# Designing a nanobody against photoactive yellow protein

The nanobody covers a patch of photoactive yellow protein from Bacteroidota where strands meet helical and loop residues. This surface offers nonpolar side chains, exposed backbone groups and a lysine.

Target sequence: MAKTLNFSEQDAFRVLDDAPEVVLDQADFGIIKMTRKGEVMHYNPYESALAGIAPQDALGKNFFTQIAPCTNNFMVAARFMQEEEPVDETIPYVFTYKMTPTKVTLRLLAPRGEDHVYLLVKKE

Starting nanobody: QVQLQESGGGLVQPGGSLRLSCAASGTLSDNNVMGWYRQAPGKERELVASIYINGYKDYAESVEGRFTISRDNVKNTLYLQMNSLKPEDTAMYYCRDILDDSWGQGTQVTVSS

The predicted pose of the binder on its target:
Amino acid sequence: MAKTLNFSEQDAFRVLDDAPEVVLDQADFGIIKMTRKGEVMHYNPYESALAGIAPQDALGKNFFTQIAPCTNNFMVAARFMQEEEPVDETIPYVFTYKMTPTKVTLRLLAPRGEDHVYLLVKKE
Amino acid sequence: QVQLQESGGGLVQPGGSLRLSCAASGTLSDNNVMGWYRQAPGKERELVASIYINGYKDYAESVEGRFTISRDNVKNTLYLQMNSLKPEDTAMYYCRDILDDSWGQGTQVTVSS
């Protein structure tokens, strides 16, 4: 029986951490795993297709300064970089890749005490 | 329900400049991106410039280097400075709050000798 990841999963961080990469790569939403400062550790095919960046080209780059500079703001980057409170926030957002606005829902996952975070991206 | 109103259009000769303004009824800080679009006769409406809340800006290739988008959050206003205008820039220009899907009524820019 195939396991399907859900964007709205209540225990999303644990589920994503426990999932094999092949399961992350089959998700119907974007998954970016990164350090709190934005160094990309995993970048799934859904996000790759949305942004037009091959997964291997995203690995090791900084998400907030090299991949998606529009996210270097108080709503996204700053939420991950602070460690004062755990973060599980869902917000509406727009990316304008190649001058084509794409409305998305972002989910920011940064639990206390973890050295990595997730950004989930679901196209509306 | 942000209400948007453009101004600053007009008739200008090739090589001239215009500055468009877009006044908003509420705070522009709602979001992550505002944009200027244009629609020439017989064509689809196209995004020509966008600006994010952090000041990151994008431009269509056809206007890069000639147009500058900016925003003034105190005045609640979005601007488009258009320099070195060409006849192909002739269009109705609209501002948009992209996330909210709010549009202005448009202002006509005509570049003709």
């Amino acid at each position: 029986m195939a396991k399907t990841l859900n964007f709205s999963e209540q225990d999303a961080f644990r589920v994503l951490d426990d999932a094999p990469e092949v399961v992350l790569d089959q998700a119907d939403f974007g998954i970016i795993k990164m350090t709190r400062k934005g160094e990309v550790m995993h970048y799934n095919p859904y996000e790759s297709a949305l942004a037009g960046i091959a997964p291997q080209d995203a690995l090791g780059k900084n998400f907030f300064t090299q991949i998606a500079p529009c996210t270097n703001n108080f709503m996204v980057a700053a939420r991950f970089m602070q460690e004062e409170e755990p973060v599980d926030e869902t917000i509406p957002y727009v990316f304008t890749y190649k001058m084509t606005p794409t409305k998305v829902t972002l989910r920011l996952l940064a639990p206390r005490g973890e050295d990595h975070v997730y950004l989930l991206v679901k196209k509306e | 329900q942000v209400q948007l109103q453009e101004s600053g259009g007009g008739l200008v000769q090739p090589g001239g400049s215009l500055r468009l303004s877009c006044a908003a009824s509420g705070t522009l800080s709602d979001n992550n991106v505002m944009g200027w679009y244009r629609q020439a006769p017989g064509k689809e409406r196209e995004l020509v410039a966008s600006i994010y809340i952090n000041g990151y800006k994008d431009y269509a290739e056809s206007v890069e280097g000639r147009f500058t988008i900016s925003r003034d959050n105190v005045k609640n206003t979005l601007y488009l400075q258009m320099n070195s205008l060409k006849p192909e820039d002739t269009a109705m220009y609209y501002c948009r709050d992209i996330l909210d899907d709010s549009w202005g009524q448009g202002t006509q820019v005509t570049v003709s000798s």

Numbering is sequential along each chain, not by an antibody scheme. All structures and outcomes here are computed, not measured. Each trial mutates the binder and compares it with the baseline, the best design so far.

## Trial 1: lysine in place of Asn32, phenylalanine in place of Tyr59

Q: True or false: this variant and the baseline are predicted to bind about equally?

A: False; it is predicted to bind far worse, and cannot be placed confidently. Asn32 in CDR1 has no steady target contact, and Tyr59 in CDR2 only grazes the target's Met99, so the contacts do not explain the loss.

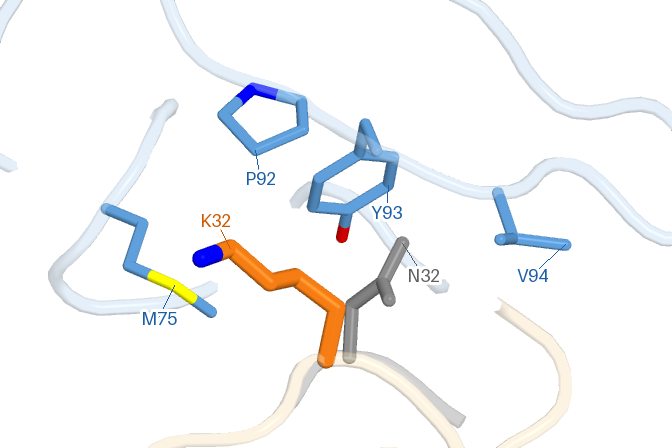
Lysine in place of Asn32 near target Met75 and Pro92 to Val94, with old side chains gray, new ones orange and target residues blue. Throughout, dashed lines are the polar contacts of just the one model drawn; only those that persist from model to model count as bonds in the text.

## Trial 2: phenylalanine in place of Tyr52, lysine in place of Asp101

Q: Is this a predicted improvement?

A: No, a large step backward, with no reliable pose. Tyr52 in CDR2 packs against the target's Cys70 and Thr96 and hydrogen-bonds to the latter. Phenylalanine lacks its hydroxyl, while lysine reverses the charge of CDR3's Asp101, which forms a salt bridge with target Lys103. Either could hurt.

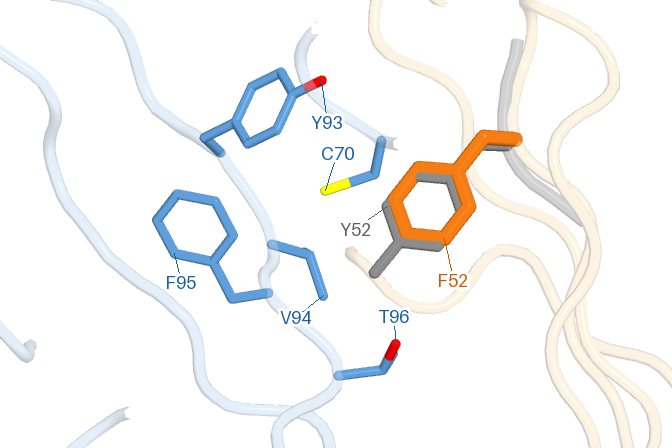
Phenylalanine in place of Tyr52, with target Cys70 and Thr96.

## Trial 3: arginine in place of Tyr52, tryptophan in place of Tyr56

Q: What is the likely effect?

A: A large predicted loss, with the binding position uncertain. Tyr56 in CDR2 rests on the target's Pro69 and Cys70, beside Tyr52. A flexible cation and a larger ring may fit this site poorly.

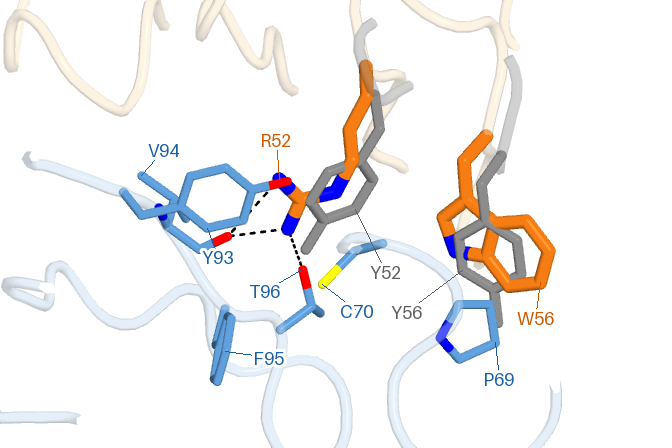
Arginine in place of Tyr52 and tryptophan in place of Tyr56, with target Pro69, Cys70 and Thr96.

## Trial 4: arginine in place of Ile98, glutamate in place of Asp101

Q: Is the predicted effect enhancing, neutral or detrimental?

A: Strongly detrimental, and no dependable pose emerges. Ile98 in CDR3 lies against the target's Val94 and Pro101, nonpolar neighbours that plausibly disfavor arginine. Glutamate keeps the charge facing target Lys103 but lengthens the side chain.

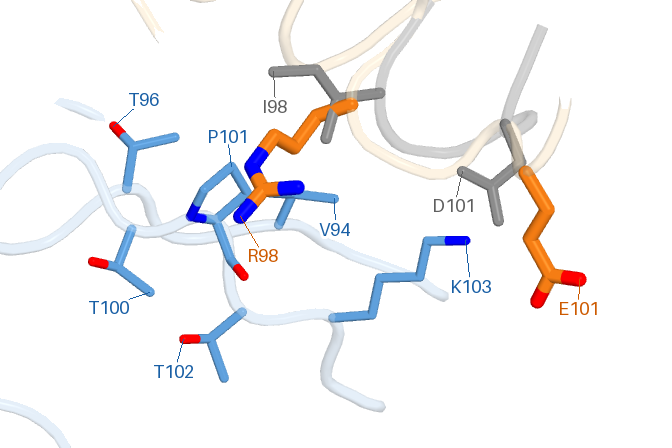
Arginine in place of Ile98 and glutamate in place of Asp101, overlaid on the earlier pose, with target Val94, Pro101 and Lys103.

## Trial 5: serine in place of Val33, glutamate in place of Asp101

Q: Does this variant show enhanced predicted affinity?

A: No, greatly diminished, with no trustworthy placement. Val33 in CDR1 packs against the target's Val94, and small, polar serine may sacrifice that contact. Glutamate is again untested alone.

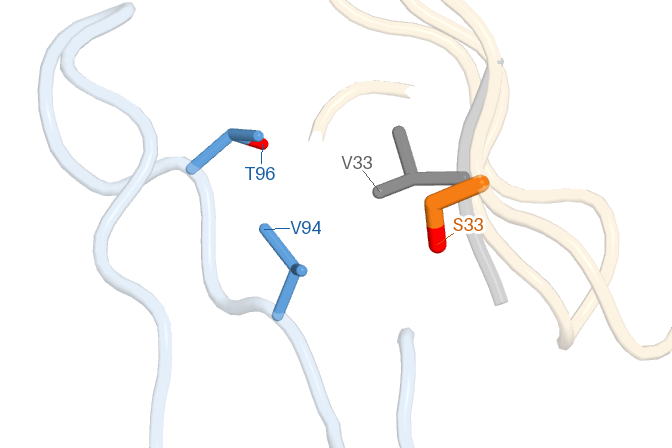
Serine in place of Val33, overlaid on the earlier pose, with target Val94 and Thr96.

## Trial 6: lysine in place of Tyr52, serine in place of Asp101

Q: True or false: predicted binding stays about the same?

A: False; it is far worse, and the pose is unresolved. Lysine cannot supply the flat ring that meets target Cys70 and Thr96, and serine cannot form a salt bridge. Their effects are inseparable here.

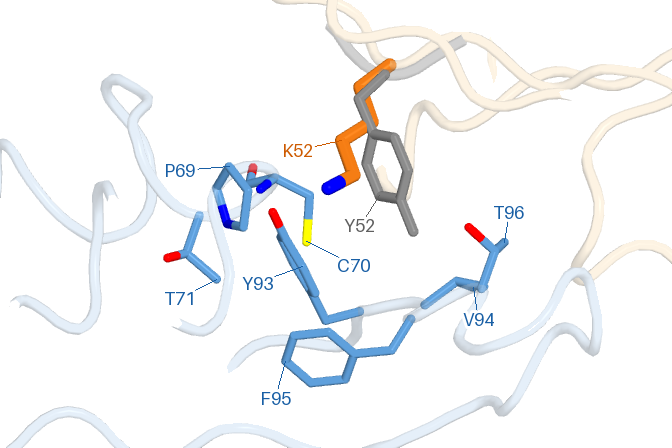
Lysine in place of Tyr52, overlaid on the earlier pose, with target Cys70 and Thr96.

## Trial 7: histidine in place of Asn54, alanine in place of Asp101

Q: Does the prediction improve on the baseline?

A: No, it is a step backward. Asn54 in CDR2 hydrogen-bonds to the backbone of target Pro69 and Asn72, and Asp101 pairs with target Lys103. Neither replacement keeps a steady contact, which probably explains the decline.

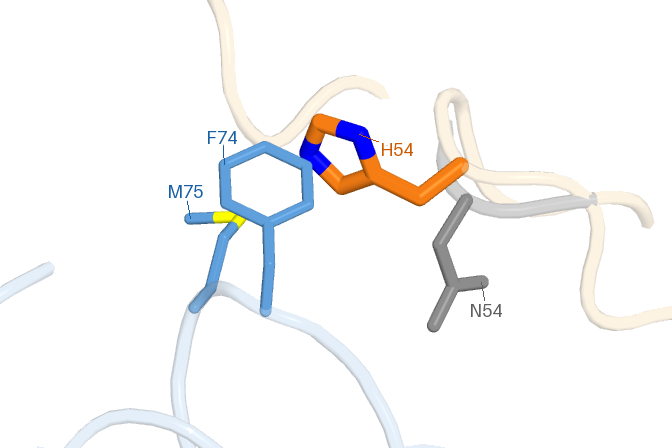
Histidine in place of Asn54, with the old binder overlaid on the new pose, and target Phe74 and Met75.

## Trial 8: alanine in place of Ser50, phenylalanine in place of Leu99

Q: What is the likely effect on binding?

A: A predicted gain, and both mutations enter the baseline. Phe99 in CDR3 covers target Pro92, Tyr93 and Val94 as leucine does, perhaps more fully. Ala50 in CDR2 still brushes target Thr96 but no longer Met99. Either mutation could be responsible.

The gain comes although Ile98 leaves target Val94 and Asp101 loses its salt bridge, so that bridge appears dispensable.

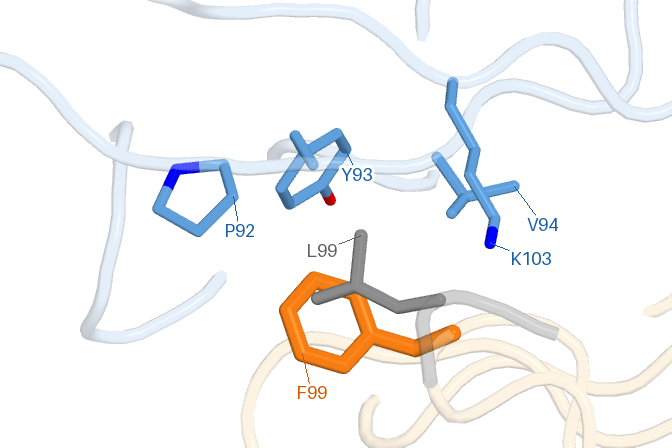
Phenylalanine in place of Leu99, with target Pro92, Tyr93, Val94 and Lys103.

## Trial 9: leucine in place of Ala50, tryptophan in place of Tyr59

Q: Enhancing, neutral or detrimental for predicted affinity?

A: Neutral, so the baseline stays. Leu50 packs against target Thr96, while Trp59, like tyrosine, only skims target Met99. The binder's Asn54 gains contact with target Asn73 but loses its bond to the Pro69 backbone. These changes may cancel.

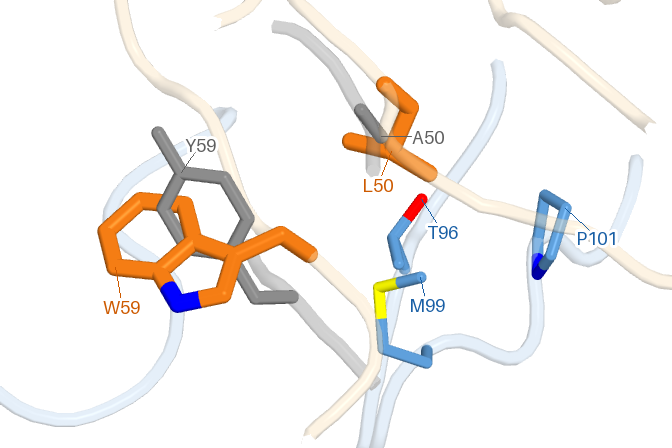
Leucine in place of Ala50 and tryptophan in place of Tyr59, with target Thr96 and Met99.

## Trial 10: phenylalanine in place of Asp58 and of Arg96

Q: Is predicted affinity enhanced?

A: No, sharply diminished, without a credible pose. In the baseline, Asp58 in CDR2 hydrogen-bonds to target Thr96 and packs against Met99, while Arg96 in CDR3 hardly reaches target Pro101. Phenylalanine's ring cannot make that hydrogen bond, and either substitution might distort the binder.

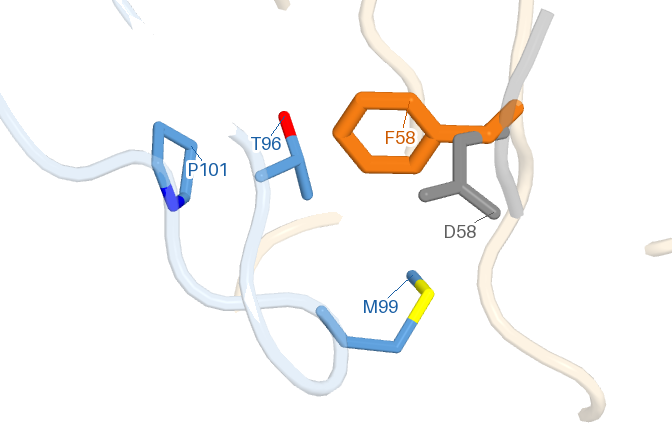
Phenylalanine in place of Asp58, with target Thr96, Met99 and Pro101.

## Trial 11: leucine in place of Tyr52, arginine in place of Asp101

Q: True or false: this variant is predicted to match the baseline?

A: False; it fares far worse and finds no convincing position. Tyr52 now also hydrogen-bonds to the backbone of target Val94, and leucine offers neither ring nor hydroxyl. Asp101 only grazes target Lys103, though arginine could add repulsion.

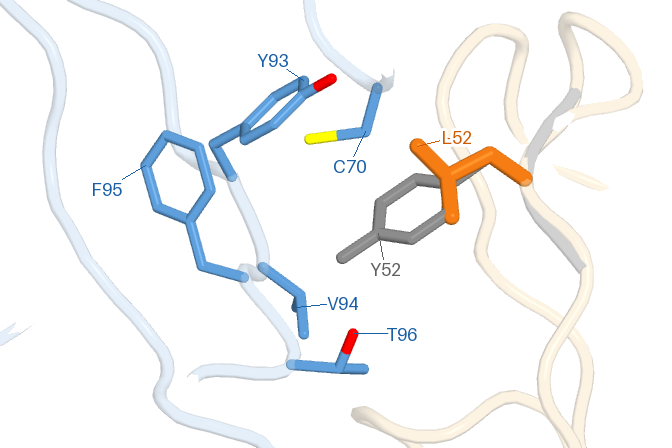
Leucine in place of Tyr52, overlaid on the earlier pose, with target Cys70, Val94 and Thr96.

## Trial 12: asparagine in place of Asp58, glutamine in place of Tyr59

Q: Is this variant predicted to be an improvement?

A: Yes, and both mutations are carried forward. Asn58 still packs against target Met99, but its hydrogen bond to target Thr96 now goes to the backbone. An amide can donate hydrogen bonds as well as accept them, which may suit this spot. Gln59 remains marginal to target Met99, yet its contribution cannot be excluded.

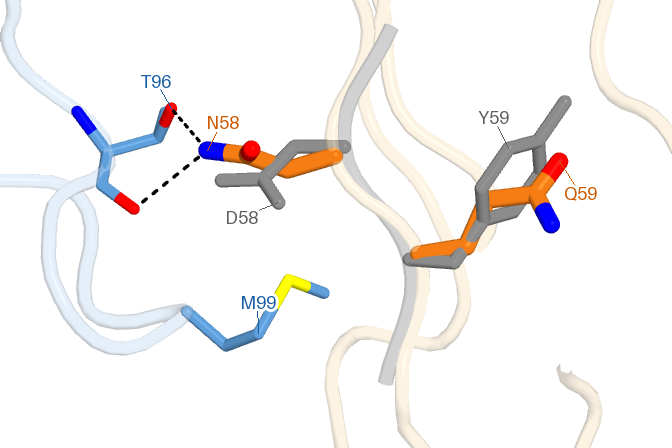
Asparagine in place of Asp58 and glutamine in place of Tyr59, with target Thr96 and Met99.

## Trial 13: histidine in place of Asn54, lysine in place of Tyr56

Q: What effect is expected?

A: A large loss in predicted binding. His54 trades the backbone bonds to target Pro69 and Asn72 for packing and hydrogen bonds with Cys70 and Asn73. Lys56 only brushes target Pro69, Cys70 and Asn72. The new contacts apparently cannot replace the original bonds and ring packing.

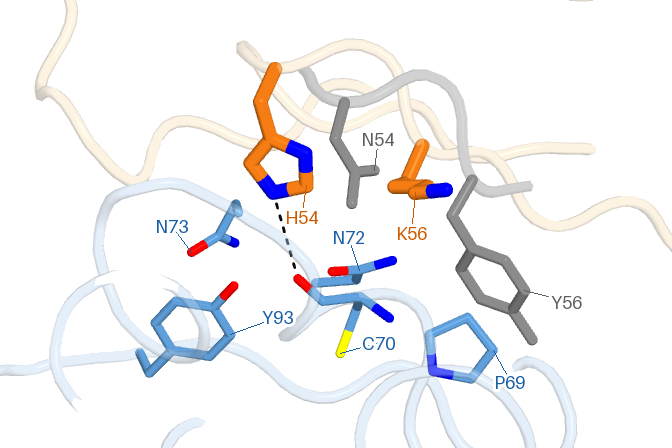
Histidine in place of Asn54 and lysine in place of Tyr56, with target Pro69, Cys70, Asn72 and Asn73.

## Trial 14: leucine in place of Asn31 and of Ala50

Q: How does the predicted effect classify: enhancing, neutral or detrimental?

A: Strongly detrimental. Asn31 in CDR1 touches target Met75 and hydrogen-bonds to the Pro92 backbone; leucine extends the packing to target Pro92 and Tyr93 but loses that bond. Leu50 again meets target Thr96, and Asn54 again exchanges its target Pro69 bond for Asn73 contact. The binder's Asn58 also loses its backbone bond, suggesting that the extra packing does not repay the lost hydrogen bonds.

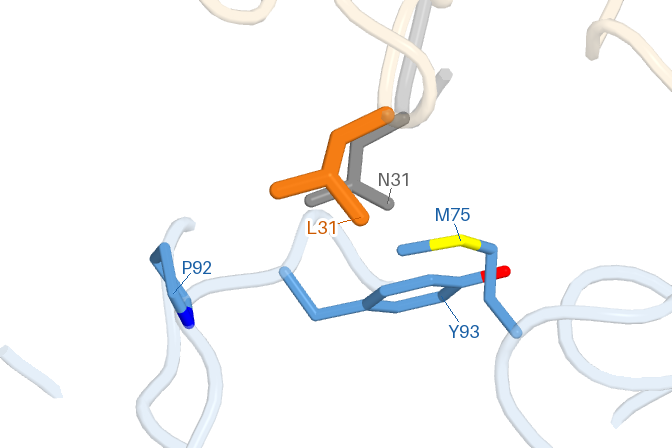
Leucine in place of Asn31, with target Met75, Pro92 and Tyr93.

## Trial 15: asparagine in place of Asp30 and of Tyr56

Q: Does the modelled affinity exceed the baseline's?

A: No, it is much diminished. Position 30 in CDR1 shifts from target Met75 to Phe74. Asn56 still meets target Pro69 and Cys70, probably less extensively than a ring, and the binder's Asn58 loses its packing against target Met99.

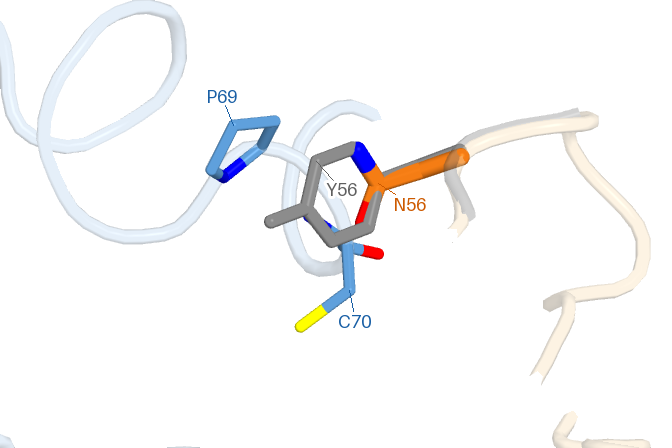
Asparagine in place of Tyr56, with target Pro69 and Cys70.

## Trial 16: arginine in place of Asp30 and of Asp100

Q: True or false: variant and baseline are expected to bind about equally?

A: False; the variant is predicted to bind far worse. Arg30 keeps target Met75 and adds Phe74, while position 100 in CDR3 has no steady contact either way. The contacts leave the loss unexplained, though the double charge reversal may matter.

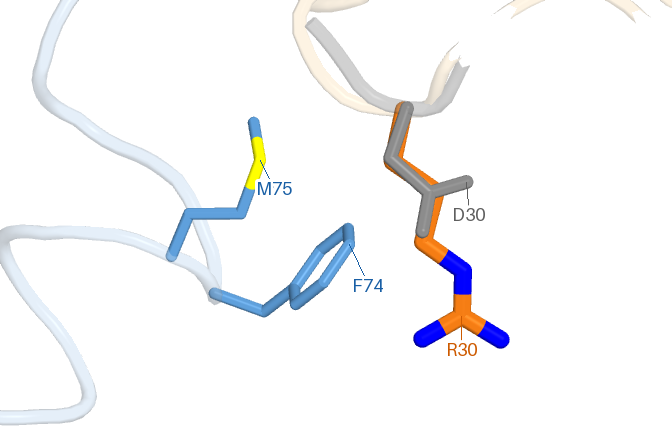
Arginine in place of Asp30, with target Phe74 and Met75.

## What this target wants from a binder

The best design comes from trial 12 and carries Ala50, Asn58, Gln59 and Phe99. It is predicted to bind far better than the start, with a confidently modelled interface.

Final nanobody: QVQLQESGGGLVQPGGSLRLSCAASGTLSDNNVMGWYRQAPGKERELVAAIYINGYKNQAESVEGRFTISRDNVKNTLYLQMNSLKPEDTAMYYCRDIFDDSWGQGTQVTVSS

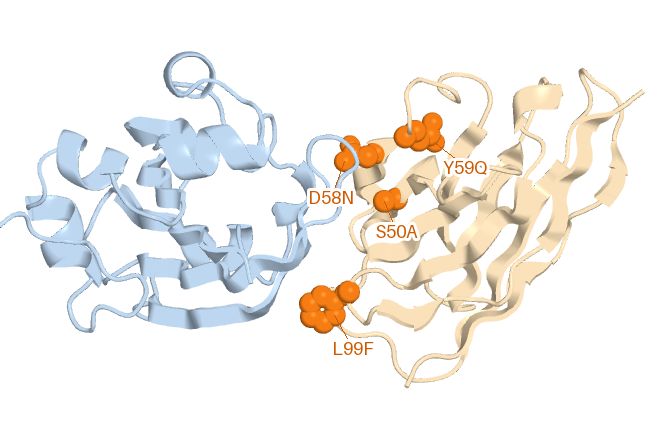
The final complex, with the target pale blue, the binder pale orange and the changed side chains as orange spheres.

The predictions favor a CDR2 built on tyrosines and amides. Tyr52 supplies a ring against target Cys70 and Thr96, plus hydrogen bonds to Val94 and Thr96. Tyr56 covers target Pro69 and Cys70. Asparagines at binder positions 31, 54 and 58 bond to the target's backbone at Pro92, at Pro69 and Asn72, and at Thr96, respectively.

Nonpolar side chains are favored alongside these: Phe99 on target Pro92 and Val94, Ile98 on target Pro101, and framework Leu47 on target Met99 and Pro101. At the edge, Asp30 meets target Met75. A salt bridge to target Lys103 appears optional.

The predictions disfavor replacing Tyr52 or Tyr56, trading backbone hydrogen bonds for bulk, and introducing lysine or arginine at the positions tried. Because every trial pairs mutations, these preferences remain inferences about individual positions.